Our target is a bacterial HEPN domain-containing protein. The site is mostly helical, with adjoining loops, and mixes charged side chains with hydrophobic ones.

Here is the target sequence: MRRETQQLLDKAQRAVVAAETLLDHGDADFAAGRAYYAMFYVAEALLHEKDLRSRKHSGVIALFGETFAKTGAMDAKFHRWLLDAFDKRILADYGVEAVLTREDSAQMIAQAREFLDTVRRLLERKA

And here is the starting binder, a nanobody of 113 residues: QVQLQESGGGLVQAGGSLRLSCAASGNTDIINIMGWYRQAPGKEREFVAAIDYNGRTYYADSVKGRFTISRDNAKNTVYLQMNSLKPEDTAVYYCASIGLLYWGQGTQVTVSS

The predicted pose of the binder on its target:
Amino acid sequence: MRRETQQLLDKAQRAVVAAETLLDHGDADFAAGRAYYAMFYVAEALLHEKDLRSRKHSGVIALFGETFAKTGAMDAKFHRWLLDAFDKRILADYGVEAVLTREDSAQMIAQAREFLDTVRRLLERKA
Amino acid sequence: QVQLQESGGGLVQAGGSLRLSCAASGNTDIINIMGWYRQAPGKEREFVAAIDYNGRTYYADSVKGRFTISRDNAKNTVYLQMNSLKPEDTAVYYCASIGLLYWGQGTQVTVSS
């Protein structure tokens, strides 16, 4: 595992812990934001192992989908979860509604944790 | 590599109805939340409605109760049913893949009094 990959997975772990803490204090919208970034860092970590990158969030999500979800290298649900979290952040920015309820945020945290744990097991087995 | 094509716009009397359609083609695997925005002359583009892959809907306050968004995942098509139209609904309506990845070219809706 490369140094940058390990740093991204460590960032993802810290983001999950931060999201859990924020949700316990009633900050569901901030908790969901941290859960999104956890999933984003995990996707970047996998892409870095293949020397793939993008400067845009949407580009990272698309590359992950093409490289890991479409090929069956990862369960397609992880791409769906990351894409859904990204899109819900954009909806929230427009002030349309309270998309990020306590229940939505808890689900996103659980999804982020599963994604991170799955990728850690995958990459640590190769070591 | 996703193309979005709107249809169903036109001229309608106040109180009338229109149904907009948006067909997605190309690499539709990356389509998730779909929606509609509108832009009236001299104004910024504003959110109208969105629908997620599982059918959960979101509406701007100005259209709640009058507009209904729906989707047909088998056809990769999203619909906007617009009822009780008002002159202030006059705008170019854009279909979008939420996340601002892909936009349609827009369809004109004009509501006369």

Numbering runs sequentially along each chain, without an antibody scheme. Every binding outcome here is computed from a predicted structure, and nothing is measured.

Our first trial changes the binder's aspartate 29 to proline, tyrosine 59 to phenylalanine, glycine 99 to proline and leucine 100 to phenylalanine. Asp29 forms a salt bridge with target Lys70, Gly99 grazes target Phe86, Asp87 and Ile90, and the others make no consistent contact. Predicted binding is reduced, so the starting design remains the current lead. No reliable pose emerges. The prolines may distort their loops, but we cannot single out an edit.

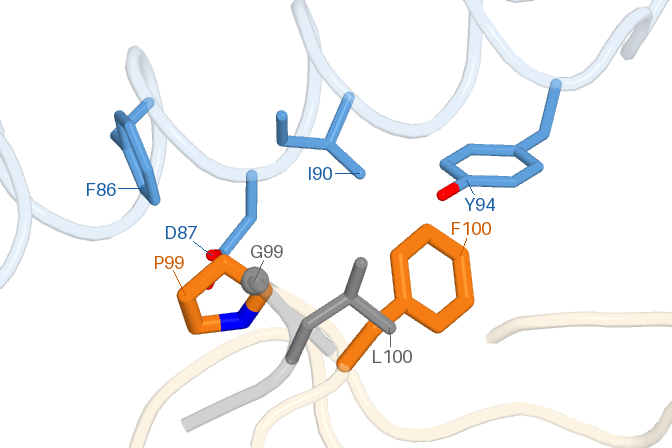
Glycine 99 to proline and leucine 100 to phenylalanine, with old side chains gray, new ones orange, and target Phe86, Asp87, Ile90 and Tyr94 blue. Each close-up shows one of several predicted models, with close polar atoms joined by dashes; the text follows the consensus of the predictions, so the two can differ.

Next comes alanine 50 to proline, in CDR2, where the alanine lightly touches target Leu91. This reduces predicted binding and leaves the binder's placement uncertain. Proline lacks a backbone amide hydrogen and may disturb the local fold.

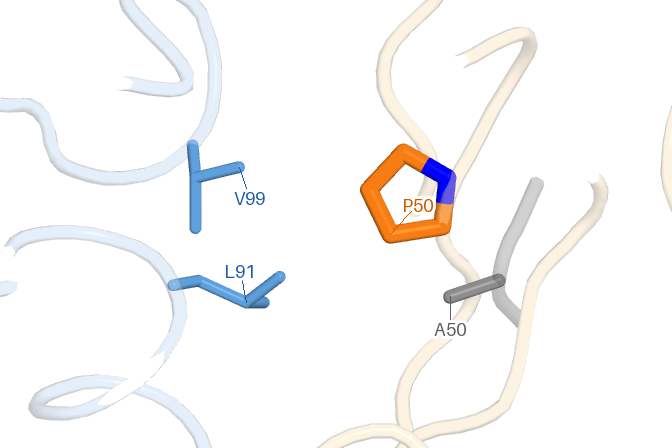
Alanine 50 to proline, beside target Leu91 and Val99.

Now take isoleucine 31 to leucine, in CDR1, where the backbone hydrogen-bonds to target Arg80. Predicted binding is improved, and this becomes the current lead. Yet Leu31 only brushes Arg80 in this model, and binder Asn32 stops packing against target Leu83. The contacts do not explain the gain.

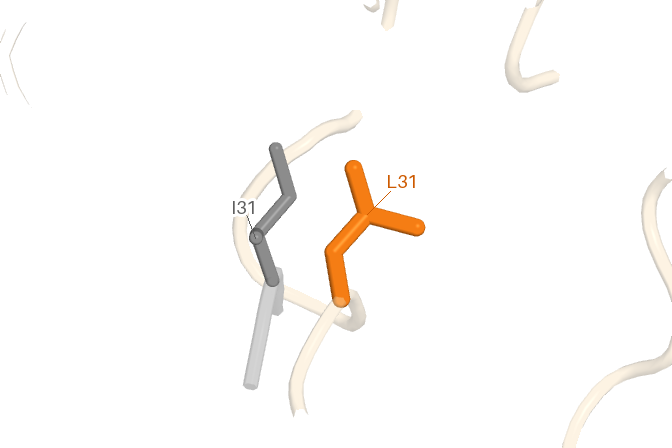
Isoleucine 31 to leucine, with no target residue near enough to draw.

In CDR3, we try isoleucine 98 to glycine. The isoleucine rests against target Ile90 and Leu91. The edit improves predicted binding and joins Leu31 in the current lead. Gly98 only skims target Asp87, Ile90 and Leu91, and binder Phe47, Ala50 and Tyr58 lose their packing with Leu91. In exchange, binder Arg45 makes a backbone hydrogen bond to target Tyr94, Phe47 meets that same tyrosine, and Tyr58 reaches target Ala98. Removing bulk probably lets the binder settle differently.

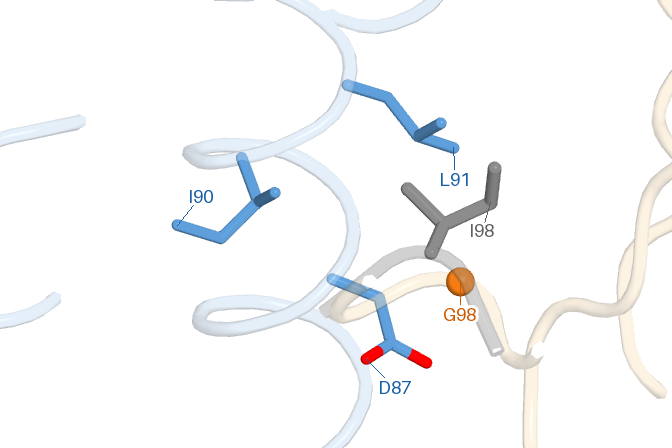
Isoleucine 98 to glycine, facing target Asp87, Ile90 and Leu91.

What about tyrosine 53 to glutamate? This CDR2 ring lies against target Arg80. Predicted binding is sharply reduced, with no dependable pose. In this background, an opposite charge apparently cannot replace the ring's packing against arginine.

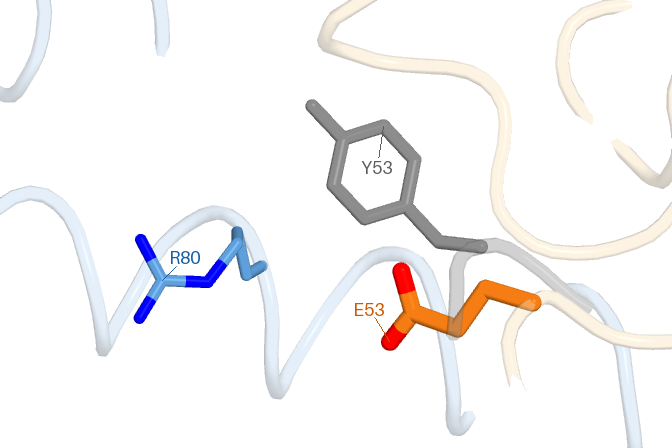
Tyrosine 53 to glutamate, beside target Arg80.

Also in CDR2, we have tyrosine 58 to phenylalanine. The tyrosine contacts Ala98 and Val99 in a target loop. Predicted binding is essentially unchanged, and the current lead keeps Tyr58. Phe58 meets target Val96 and Ala98 in a shifted pose. The binder gains packing with target Leu83, Asp84 and Leu91, but loses the Lys70 salt bridge and backbone hydrogen bonds to Asp87 and Tyr94. These changes plausibly cancel.

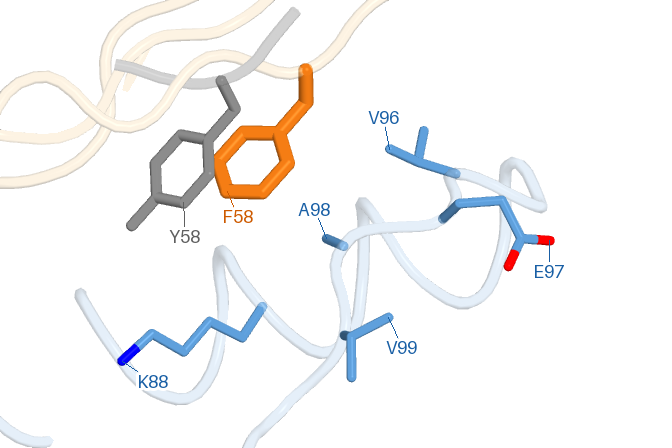
Tyrosine 58 to phenylalanine, among target Lys88, Val96, Glu97, Ala98 and Val99.

The next trial combines aspartate 29 to tyrosine, isoleucine 33 to arginine, leucine 100 to glycine and leucine 101 to methionine. Asp29 pairs with target Lys70. Ile33 lies against target Asp87, Lys88 and Leu91, with a backbone hydrogen bond to Asp87. Leu100 covers target Ile90 and Tyr94, and Leu101 meets target Ser58 and Phe86. Together, the edits greatly reduce predicted binding, and no clear pose remains. Lost hydrophobic packing or a positive charge near Lys88 could be responsible.

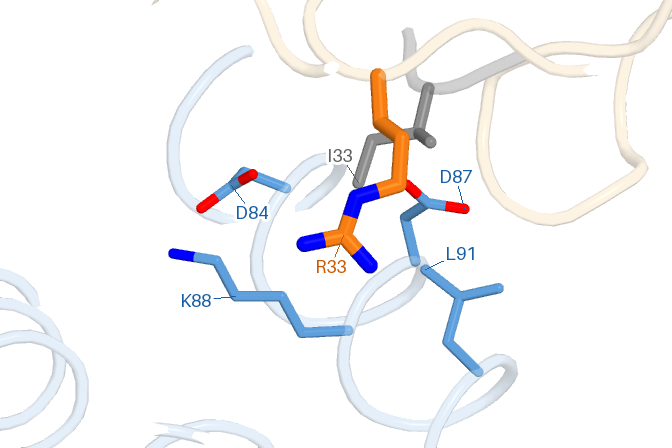
Isoleucine 33 to arginine, near target Asp84, Asp87, Lys88 and Leu91.

We return to CDR3 with glycine 98 to leucine, where the glycine makes only glancing contact with target Asp87, Ile90 and Leu91. Predicted binding is strongly reduced, and the binder cannot be placed reliably. Since glycine also outperforms isoleucine, this position seems to favor minimal bulk.

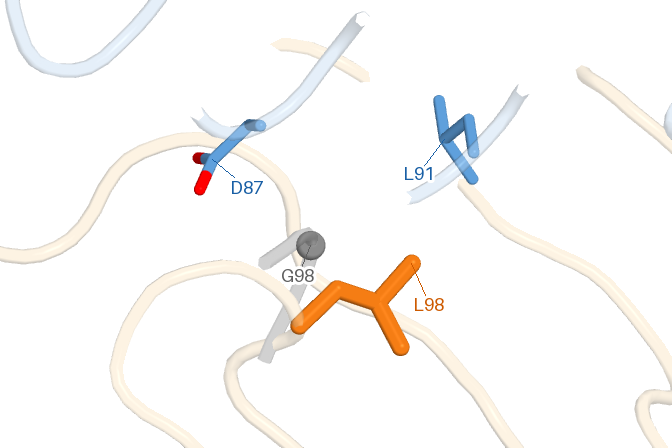
Glycine 98 to leucine, next to target Asp87 and Leu91.

Now consider tyrosine 58 to arginine, replacing the ring that sits against target Ala98 and Val99. We see a large reduction in predicted binding, without a trustworthy pose. Phenylalanine is tolerated here, so this largely nonpolar patch probably prefers an aromatic ring to a flexible, charged chain.

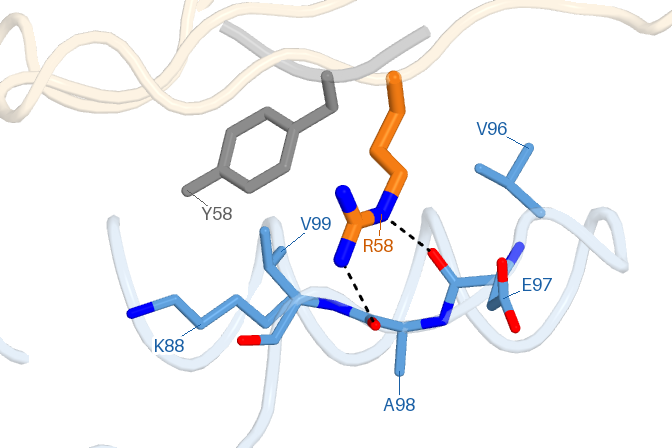
Tyrosine 58 to arginine, among target Lys88, Val96, Glu97, Ala98 and Val99.

Another trial changes leucine 31 to tryptophan, asparagine 32 to leucine, arginine 56 to tyrosine and leucine 101 to threonine. In the current lead, Leu31's backbone hydrogen-bonds to target Arg80, while Asn32 bonds to target Arg80 and Asp84 and touches Leu83. Arg56 forms a salt bridge with target Asp104 and bonds to the backbone of target Ala98, though it sits near the target's positive Lys88. Leu101 contacts target Ser58 and Phe86. Predicted binding is much reduced, and the pose is unresolved. Losing those polar side chains may matter, but the effects cannot be separated.

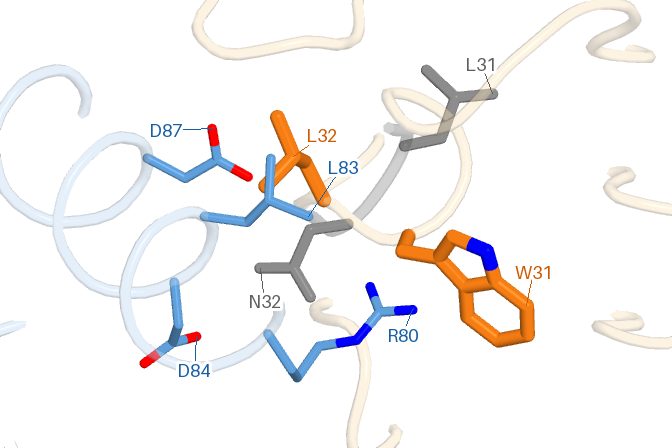
Asparagine 32 to leucine and leucine 31 to tryptophan, overlaid on the earlier pose with target Arg80, Leu83, Asp84 and Asp87.

Then we try glycine 99 to leucine, where the binder's backbone hydrogen-bonds to target Asp87. The edit markedly reduces predicted binding and gives no convincing pose. With the backbone so close to the helix, there may be no room for leucine.

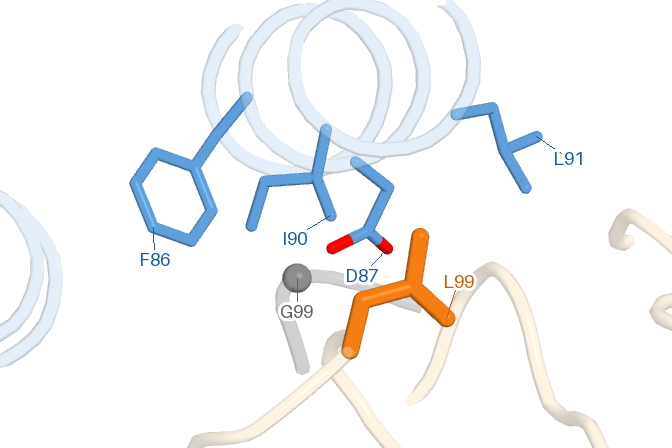
Glycine 99 to leucine, facing target Phe86, Asp87, Ile90 and Leu91.

Glycine 99 to valine puts a shorter, branched side chain at that same contact with target Asp87. Predicted binding is again heavily reduced, with placement uncertain. Both results, and the earlier combination containing proline, fit a need for glycine's small size or backbone freedom.

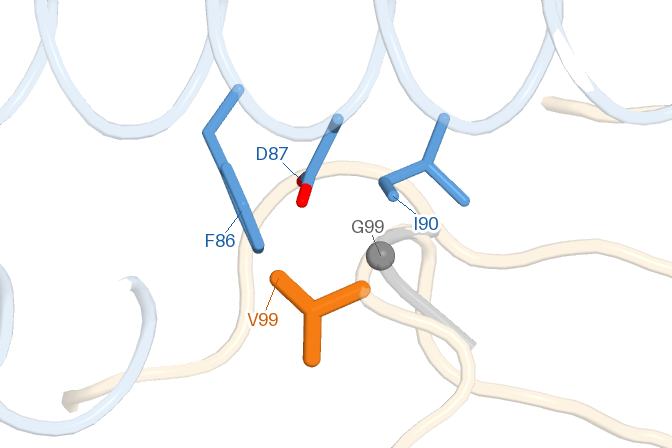
Glycine 99 to valine, facing target Phe86, Asp87 and Ile90.

Now we combine aspartate 29 to tyrosine, isoleucine 30 to leucine, aspartate 52 to serine and tyrosine 53 to glutamate. Asp29 pairs with target Lys70, Ile30 grazes target Leu83, Asp52 has no regular partner, and Tyr53 leans on target Arg80. Predicted binding is improved, and all four edits enter the current lead.

Tyr29 packs against target Lys70 and His79, and its backbone hydrogen-bonds to Arg80. Leu30 reaches target Ala62, Ser52 makes no consistent contact, and Glu53 forms a salt bridge with Arg80. Binder Asn32 trades its hydrogen bond to target Asp84 for packing, and binder Tyr58 leaves target Ala98. Notice that Glu53 does poorly alone, as does Tyr29 in another combination. Perhaps the new CDR1 packing supports a pose in which the salt bridge can form, but no single edit earns the credit.

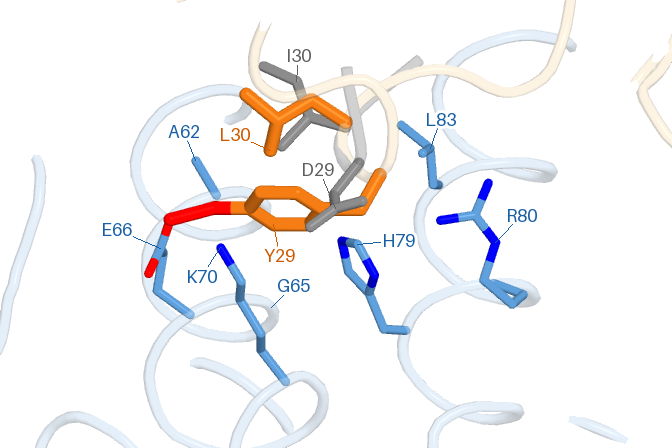
Aspartate 29 to tyrosine and isoleucine 30 to leucine, near target Ala62, Lys70, His79, Arg80 and Leu83.

From there comes tyrosine 29 to valine, at the position contacting target Lys70, His79 and Arg80. Predicted binding is substantially reduced. Val29 hardly reaches Arg80, binder Leu31 loses its backbone bond to that arginine, and binder Leu30 moves from target Ala62 to His79. Binder Asn32 leaves target Leu83, although its bond to Asp84 returns, as does the contact of binder Tyr58 with target Ala98. The tyrosine appears to anchor CDR1 in a way valine cannot.

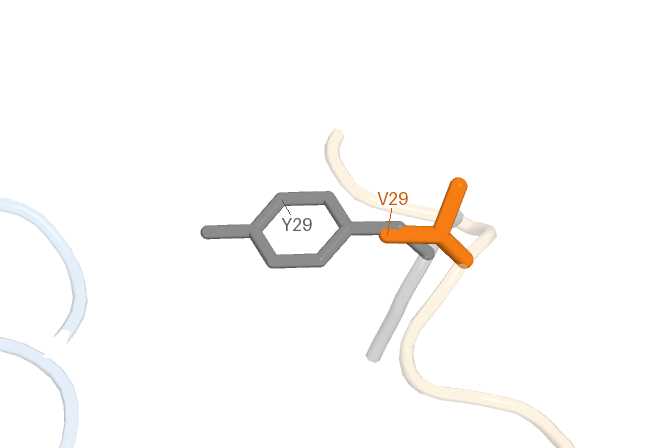
Tyrosine 29 to valine, with the old binder overlaid on the new pose and no target residue near enough to draw.

Next we change leucine 31 to aspartate, asparagine 32 to isoleucine, glycine 98 to lysine and leucine 101 to methionine. Leu31's backbone bonds to target Arg80, and Asn32 rests against target Leu83 and Asp84. Gly98 skims target Asp87, Ile90 and Leu91, while Leu101 meets target Ser58 and Phe86. The result is greatly reduced predicted binding and no reliable pose. Bulk at binder position 98 is a plausible cause, though this trial does not isolate it.

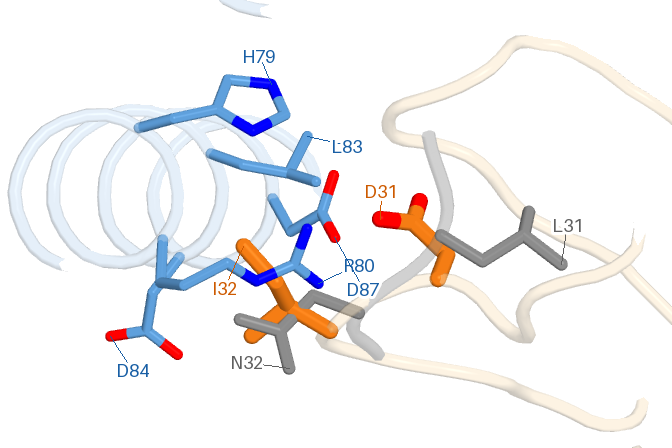
Asparagine 32 to isoleucine and leucine 31 to aspartate, overlaid on the earlier pose with target His79, Arg80, Leu83, Asp84 and Asp87.

Consider tyrosine 29 to histidine, which exchanges the ring lying against target Lys70 and His79 for a different one. Predicted binding is sharply reduced, and the pose becomes uncertain. Histidine is smaller and more polar, so it probably cannot reproduce tyrosine's packing.

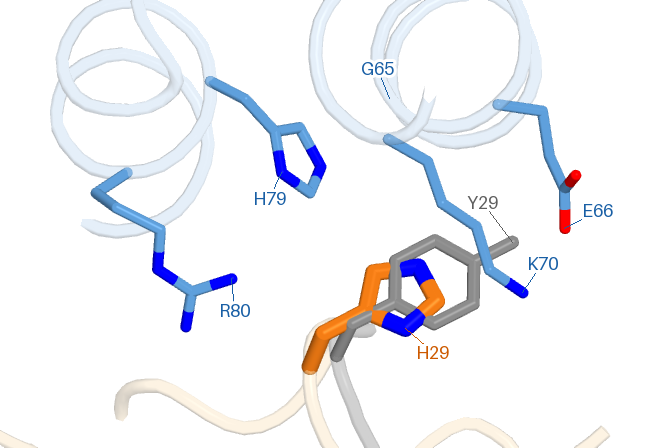
Tyrosine 29 to histidine, overlaid on the earlier pose with target Gly65, Glu66, Lys70, His79 and Arg80.

The best design overall therefore carries Tyr29, Leu30, Leu31, Ser52, Glu53 and Gly98. Its predicted binding is greatly improved over the start, and its interface is modelled with confidence.

Here is its sequence: QVQLQESGGGLVQAGGSLRLSCAASGNTYLLNIMGWYRQAPGKEREFVAAISENGRTYYADSVKGRFTISRDNAKNTVYLQMNSLKPEDTAVYYCASGGLLYWGQGTQVTVSS

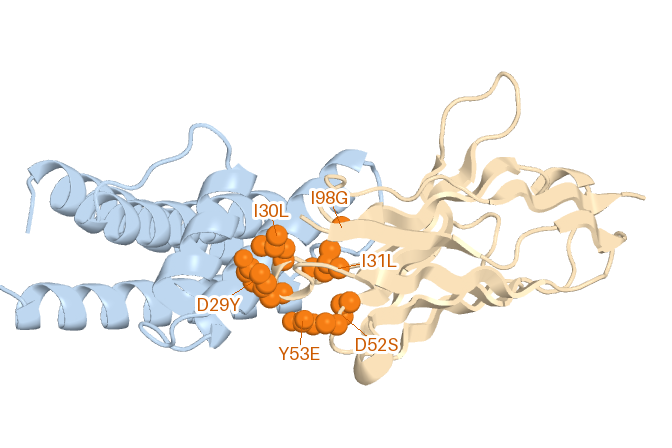
The whole final complex, with the target pale blue, the binder pale orange, and side chains that differ from the start as orange spheres.

So what does this target want? In CDR1, the predictions favor Tyr29 against target Lys70 and His79, leucines at 30 and 31, and backbone hydrogen bonds to target Arg80. Binder Asn32 and Ile33 continue along the helix to target Asp87 and Leu91. In CDR2, they favor an aromatic ring at 58 beside the target loop, with Arg56 paired to target Asp104. Glu53 pairs with target Arg80, but is favored only alongside its companion edits.

In CDR3, the predictions favor glycines at 98 and 99, followed by leucines that cover target Phe86, Ile90 and Tyr94. Framework Tyr37, Arg45 and Phe47 also gather around target Tyr94. The case for those framework residues, and for binder positions 30, 32, 33, 56, 100 and 101, rests on modelled contacts or combined edits. The clearest things to avoid in the binder are bulk at 98 or 99, arginine at 58, and valine or histidine in place of Tyr29, while proline at 50 is also disfavored.